The starting design is a helical minibinder of 71 residues, directed against the 14 kDa subunit of replication protein A.

Target sequence: MEDIMQLPKARVNASMLPQYIDRPVCFVGKLEKIHPTGKMFILSDGEGKNGTIELMEPLDEEISGIVEVVGKVTAKATVLCASYTLFKEDTNRFDLELYNEAVKIINELPQFFPVGLPQHE

Starting binder sequence: NNMSPDEYEKEQLKKMHMKEFLILFKLLWKRLGDKYSPEEISEIVIELFKDAEDEKFISMLDRAIEEADAQ

Modelled complex:
């Protein structure tokens, strides 16, 4: 978990998660649901698709709005959370649809975006 | 070159980030400029590269926004 914070993390949306199994990613979405155990929550991306976020320890705070998650993609194509960041309420203007278009461009054109991109082996 | 290895690596990373920012801004503007303002596009580009922020980078992005507005 700590090593993942030192690695380049690919910015992805939900559709890309199956391609990133066992790799570090950064996933940004709008909070949709928190599991009653607090060890799982669901974010919707800029295409309206859901990504499931898993936690090693239950959430110890209320979360809402847009959440940025850094973690590792599991074999189930969920994200095992290493850390998360809540966007401030004043920044809820964050346009997830536009962000999603940027993420798609970066992943379509890896030759132009080598820094912070996943390795293509 | 008289730079230390650490200084050289940092300078190369800054150049790469500045290039990536400009390319991403221009592509978003080309694809979505009819839906989004340069300011909206710049906000997203800045968020995507927030760990690479420095004054030169922000100034370069400001110029790209001005060029888009002047078209």
């Amino acid at each position: 978990m700590e090593d993942i914070m030192q690695l380049p993390k690919a910015r992805v949306n939900a559709s890309m998660l199956p391609q990133y199994i066992d790799r570090p990613v950064c996933f940004v979405g709008k909070l949709e649901k928190i599991h009653p155990t607090g060890k799982m929550f669901i974010l919707s991306d800029g295409e309206g698709k859901n990504g499931t976020i898993e936690l090693m320890e239950p959430l110890d705070e209320e979360i809402s709005g847009i959440v940025e998650v850094v973690g590792k993609v599991t074999a189930k194509a969920t994200v095992l959370c290493a850390s998360y960041t809540l966007f401030k309420e004043d920044t809820n203007r964050f346009d997830l649809e536009l962000y999603n278009e940027a993420v798609k461009i970066i992943n379509e054109l890896p030759q132009f975006f080598p820094v912070g991109l996943p390795q293509h082996e | 070159n008289n730079m230390s290895p650490d200084e050289y690596e940092k300078e190369q990373l800054k150049k790469m980030h500045m290039k990536e920012f400009l390319i991403l801004f221009k592509l978003l503007w080309k694809r979505l400029g009819d839906k989004y303002s340069p300011e909206e596009i710049s906000e997203i580009v800045i968020e995507l590269f927030k760990d690479a922020e420095d004054e030169k980078f922000i100034s370069m992005l400001d110029r790209a926004i001005e060029e888009a507005d002047a078209q």

All structures and binding effects described here come from computation rather than experiment. In the starting model, the binder's first helix lays L24, L27 and L28 against a target helix bearing A102, I105 and I106, while binder R31 pairs with target E108. From the second helix, I44, E47 and L48 meet a patch that includes target F87, F94 and Y99, and binder K50 forms a salt bridge with target E68. Each variant is made from, and compared with, the best design so far, called the baseline.

## E43Q/E47F

Both mutations lie in the second helix. E43 grazes target R93, while E47 rests on target F87 and F94, near the like charge of E68. The modelled interaction gets stronger, and this variant becomes the baseline. F47 keeps both aromatic neighbours and adds target Y99, whereas Q43 makes no lasting contact; binder H17 and E20 lose target V115. Replacing a repelled carboxylate with a ring plausibly suits this aromatic patch, although the two mutations are not separated.

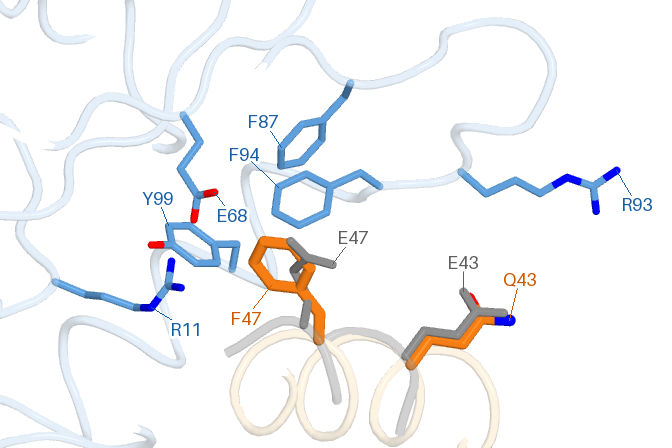
E43Q/E47F, with old side chains in gray, new ones in orange, and target residues, including E68, F87, R93, F94 and Y99, in blue. Dashes in these pictures mark polar contacts in a single prediction; a bond that most other predictions lack is treated as absent in the text.

## I41W/F47W

Tryptophan replaces both I41, which brushes target L98 from the second helix, and F47, which lies against target F87, F94 and Y99. The predicted interaction becomes far weaker, so the baseline stands. The binder can no longer be placed reliably. Excess bulk is a possible cause, but neither tryptophan can be singled out.

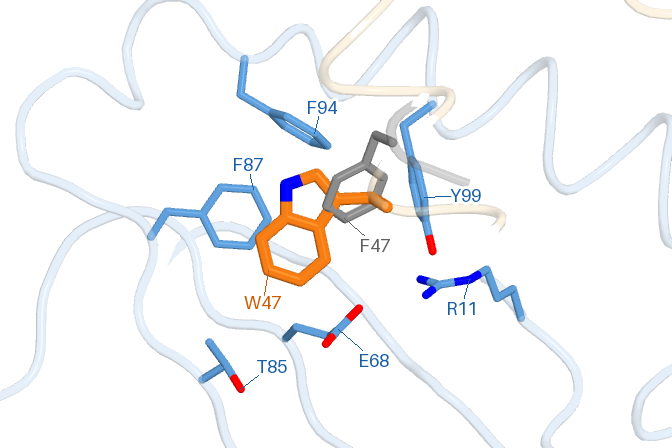
F47W among target R11, E68, F87, F94 and Y99.

## L32H/I44R/K50V

In the baseline, first-helix L32 touches target E101, I44 sits among target F94, L98 and Y99, and K50 pairs with target E68 near R11. Mutating all three greatly weakens the modelled interaction, and the variant is set aside. No dependable pose emerges. A charged arginine in the nonpolar site of I44 is a likely liability, though the loss of the lysine or leucine may also matter.

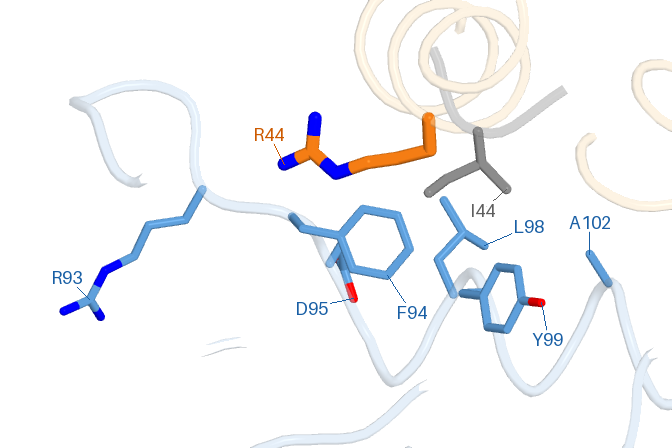
I44R beside target F94, D95, L98 and Y99.

## A52N

A52, in the second helix, has no persistent contact with the target. With asparagine there, the computed interaction is about as strong as before, and the baseline keeps alanine. N52 also finds no partner, which probably explains the indifference.

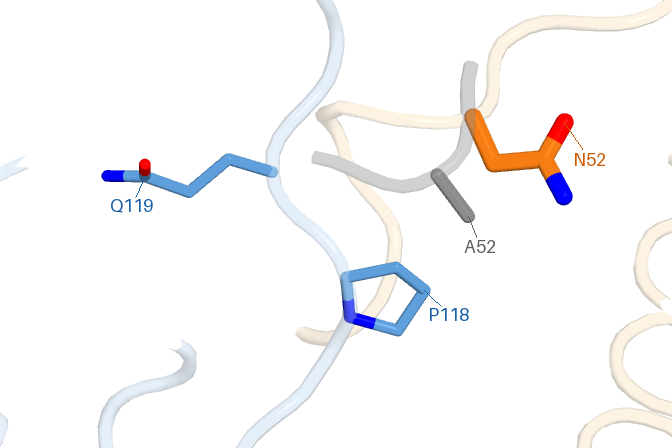
A52N with target P118 and Q119.

## E20Q

This mutation removes the charge from first-helix E20, which in the current baseline leans on target L117. The result is a stronger modelled interaction, and Q20 is carried forward. The glutamine lies against target F113 and hydrogen-bonds to the backbone of F112, while binder H17 and L48 gain target P118 and L117, respectively. Unlike a carboxylate, an amide can donate a hydrogen bond, which may explain the gain, although this bond comes and goes in later models.

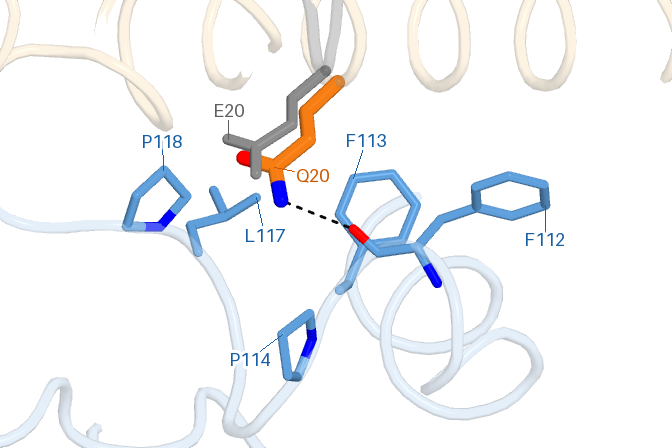
E20Q near target F112, F113 and L117.

## D51V

Second-helix D51, which sits near the like charge of target E121, becomes valine. Predicted strength hardly moves, and the mutation is not kept. V51 only skims target H120. Any repulsion at the very end of the target chain appears to cost little.

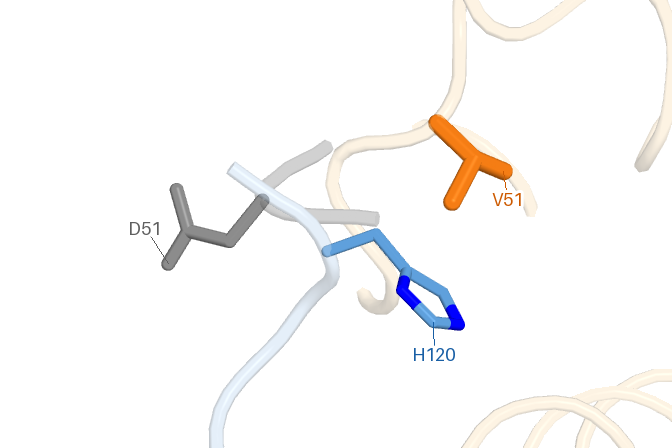
D51V beside target H120, with the old binder laid onto the new pose.

## L48V/F49Y/D69K

In the second helix, L48 contacts target R11, Y99 and L117, and F49 contacts target L117 and P118; D69, in the third helix, has no regular partner. Together the mutations strengthen the modelled interaction, and all three enter the baseline. V48 retains target Y99, Y49 lightly touches target F113, and K69 stays out of contact. Binder E9 and L13 now reach target L117, and M16 reaches target G116, but other contacts disappear, including a salt bridge from binder K35 to target E97. The target's tail seems to settle differently, and no single mutation can be credited.

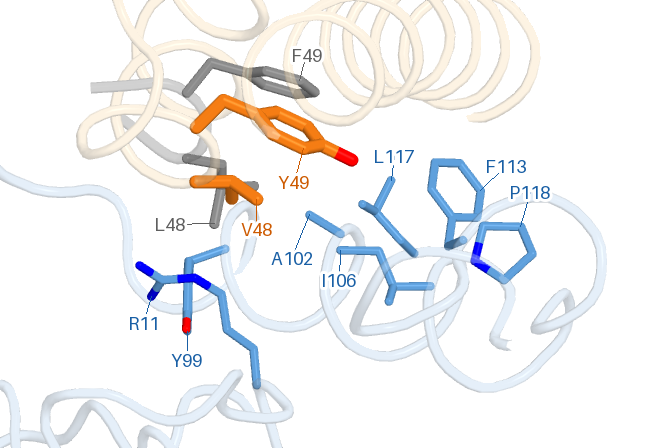
L48V/F49Y with target R11, Y99, F113, L117 and P118.

## S4E

Glutamate replaces S4, a loop residue near the binder's amino terminus that does not engage the target. The modelled interaction is essentially unchanged, and the baseline stays. E4 is presumably too remote for its charge to matter.

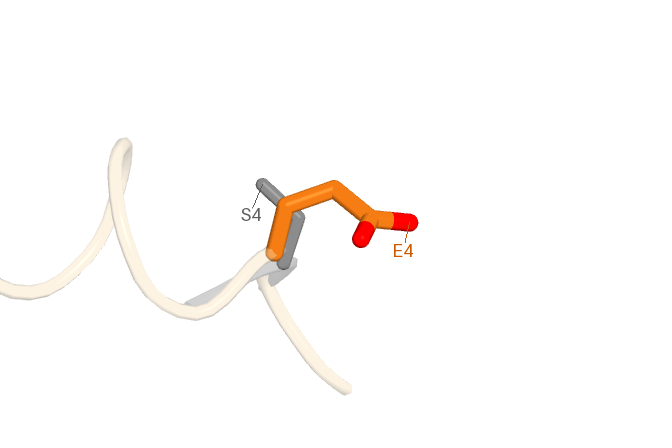
S4E, with no target residue close enough to be drawn.

## L13K/L24V/F47D

In the first helix, L13 touches target L117, and L24 nestles among target A102, I105, I106 and F113. F47 now covers target V28, F87, F94 and Y99. This variant has a much weaker predicted interaction and is dropped. K13 leaves the target, V24 reaches only target A102, and D47 only target F94; binder E9 and M16 also lose the tail. Reduced nonpolar contact on both helices probably contributes, as may the return of an acid near target E68.

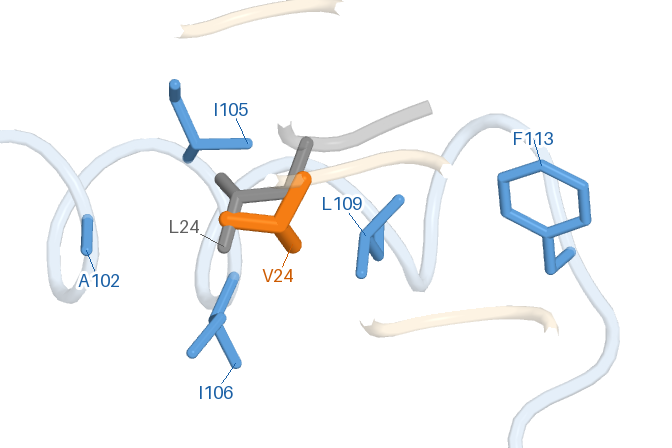
L24V facing target A102, I105, I106 and F113.

## V48E

V48, resting on target Y99, is exchanged for glutamate. The modelled interaction gets weaker, so valine remains. E48 nevertheless forms a salt bridge with target R11 and a hydrogen bond to target Y99, while the first helix shifts its contacts along the target's tail. These polar bonds may fail to repay the cost of stripping water from a carboxylate.

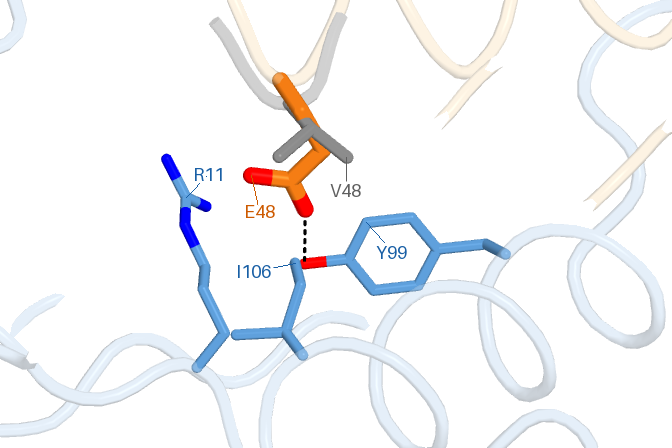
V48E with target R11, Y99 and I106.

## E53A

E53 occupies a binder loop and makes no sustained target contact. Alanine here makes the computed interaction stronger and joins the baseline. A53 does not engage the target either, so the contacts do not explain the gain.

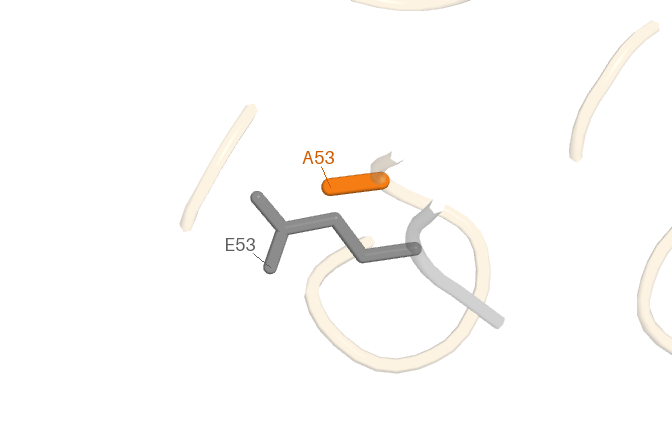
E53A, with no target residue within drawing range.

## F47G

Glycine removes the side chain of F47, which lies against target V28, E68, F87, F94 and Y99. The predicted interaction weakens, and phenylalanine is retained. The ring's contacts give way to a backbone hydrogen bond with target R11, while binder Y36 gains target D95 and V48 gains target R11. As a lone mutation, this supports the inference that filling the aromatic patch is worth more than those replacements.

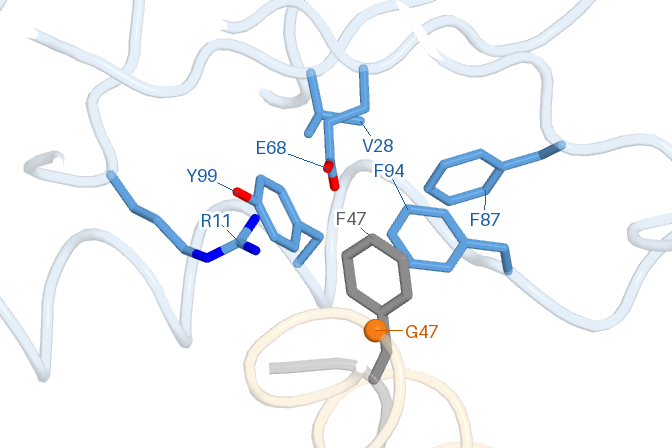
F47G amid target R11, V28, E68, F87, F94 and Y99.

## F21A

F21, a first-helix residue without a stable target partner, is shortened to alanine. A stronger modelled interaction follows, making this the new baseline. A21 likewise has no partner. An indirect effect on how the binder's helices sit is conceivable, but the contacts offer no explanation.

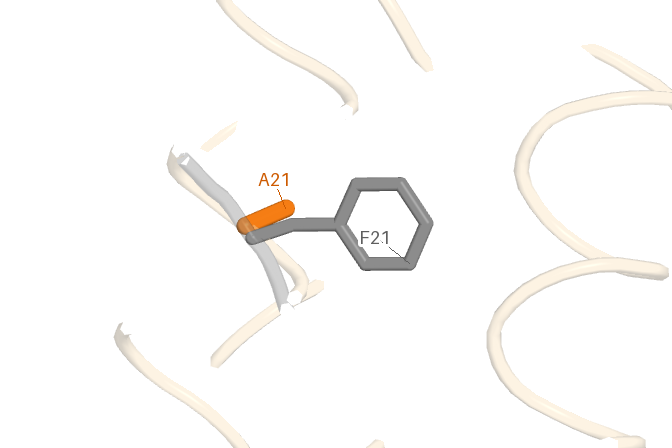
F21A, with no target residue near enough to show.

## L27R/L32S/E40A

On the first helix, L27 meets target I105 and F113, and L32 meets target E101; second-helix E40 just reaches target L98. The modelled interaction is neither clearly stronger nor weaker, and none of the mutations is adopted. R27 lies along target I105 and L109, while S32 and A40 make only glancing contacts. Binder Q20 regains its hydrogen bond, and Y36 and I41 gain target D95 and L98, respectively. Arginine's long aliphatic stem may partly substitute for leucine, or gains and losses may cancel.

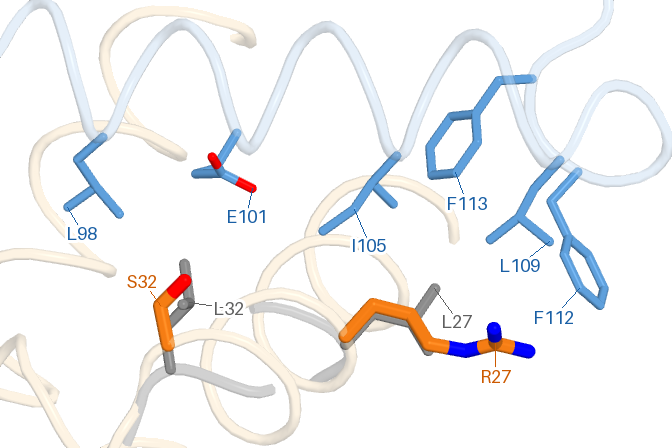
L27R/L32S with target L98, E101, I105, L109 and F113.

## F47R/V48I

F47 spans target V28, E68, F87, F94 and Y99, and neighbouring V48 touches target R11 and Y99. Mutating the pair leaves the predicted interaction about level and the baseline unaltered. R47 keeps target F87 and F94, while I48 adds target I106 and a backbone hydrogen bond to target R11. Arginine can stack on aromatic rings, and the larger isoleucine may offset the lost contacts, but neither is tested alone.

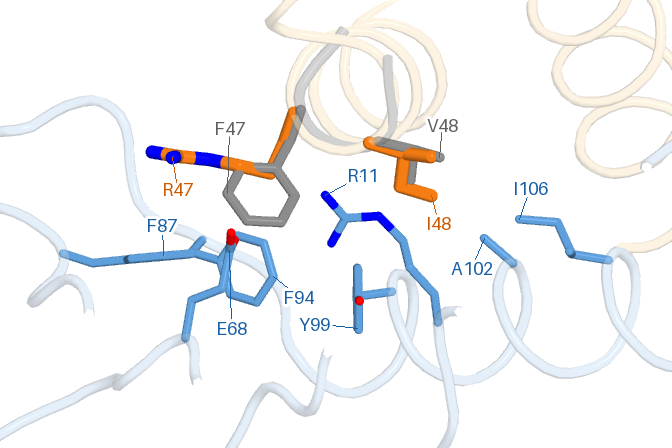
F47R/V48I against target R11, F87, F94, Y99 and I106.

## L24W/F47K/K50G

These mutations alter L24, seated among target A102, I105, I106 and F113; F47, on the aromatic patch; and K50, the partner of target E68. The computed interaction weakens sharply, and the variant is discarded. W24 loses target I105, K47 holds only target F87 and F94, and G50 has no salt bridge. Binder Q20 and L28 also lose contacts, though L27 and L32 gain some. An ill-fitting tryptophan may compound the losses on the second helix.

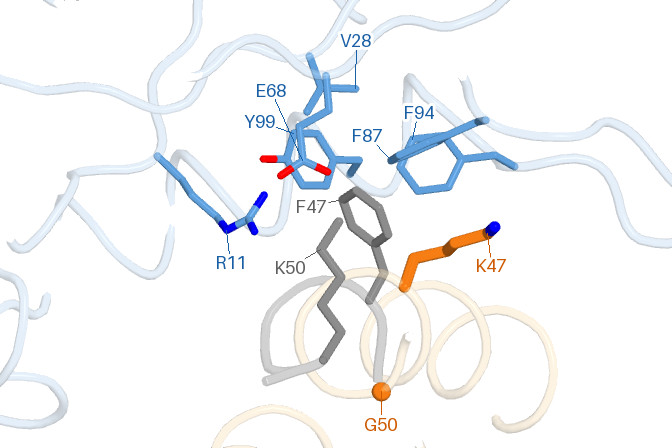
F47K/K50G with target R11, E68, F87, F94 and Y99.

## L28K

Lysine replaces first-helix L28, which fits against target E101, A102 and I105. The modelled interaction gets far weaker, so leucine stays. K28 keeps target A102 and turns to target L98, hydrogen-bonding to its backbone, but gives up E101 and I105. Binder L27 also loses target F113. No salt bridge forms despite the nearby glutamate, suggesting that this site calls for nonpolar packing and accommodates charge poorly.

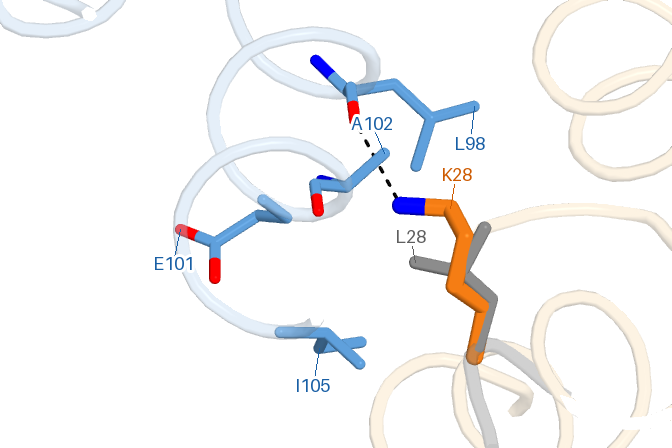
L28K beside target L98, E101, A102 and I105.

## L24G/L28E/Y36K

L24 and L28 share the surface around target A102 and I105, and the binder's loop residue Y36 rests on target L98. With all three mutated, the predicted interaction is much weaker, and the baseline holds. The pose is too uncertain to assign contacts. Removing one leucine side chain and putting a charge in place of the other probably disrupts the nonpolar face, although Y36K may contribute.

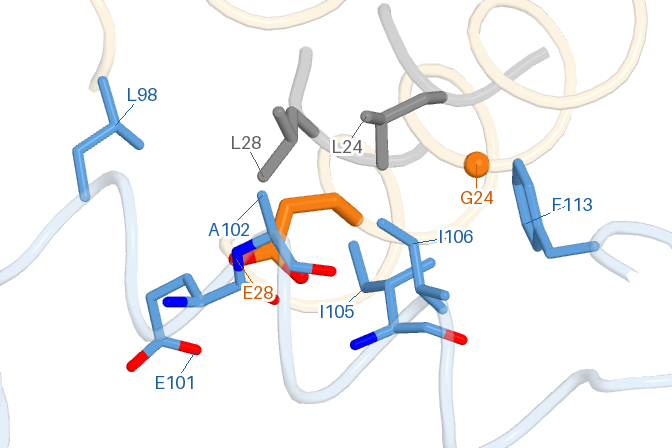
L24G/L28E laid onto the earlier design's pose, with target E101, A102, I105, I106 and F113.

## The resulting design and the target's preferences

The best design overall is the baseline established by F21A. It carries E20Q/F21A/E43Q/E47F/L48V/F49Y/E53A/D69K, its interface is confidently predicted, and its modelled interaction is far stronger than that of the starting design.

Final binder sequence: NNMSPDEYEKEQLKKMHMKQALILFKLLWKRLGDKYSPEEISQIVIFVYKDAADEKFISMLDRAIEEAKAQ

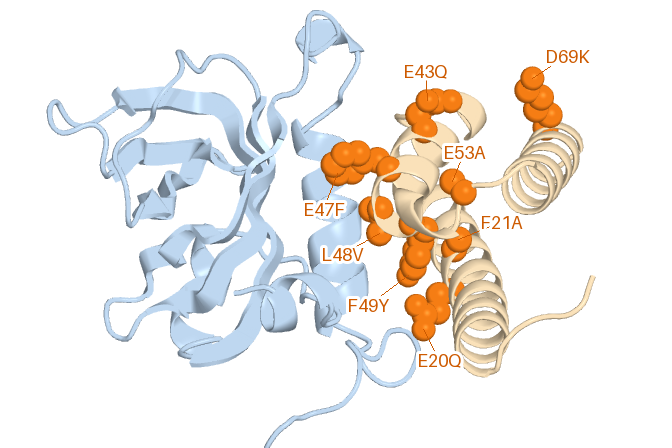
The whole final complex, with the target in pale blue, the binder in pale orange, and side chains that differ from the start as orange spheres.

The predictions favor a binder that covers two largely nonpolar surfaces. On the first helix, they favor leucines at 24 and 28 against the target surface formed by A102, I105 and I106, supported by I23, L27 and a neutral amide at 20 beside target F113. On the second, they favor isoleucine at 44, phenylalanine at 47 and an aliphatic residue at 48 against target F87, F94, L98 and Y99, with arginine tolerated at 47 when accompanied by I48. Binder R31 and K50 supply flanking salt bridges to target E108 and E68, although their separate value is untested. Positions 27 and 32 accept polar residues in the combination tried, and alanine is preferred at 21 and 53 for reasons the contacts do not reveal.

Single mutations argue most directly against lysine at 28, glutamate at 48 and removal of the side chain at 47. Combined mutations also caution against shrinking or enlarging L24, charging position 44, and placing tryptophan or an acid at 47. In these models, a new hydrogen bond or salt bridge is no dependable substitute for a well-fitted nonpolar side chain.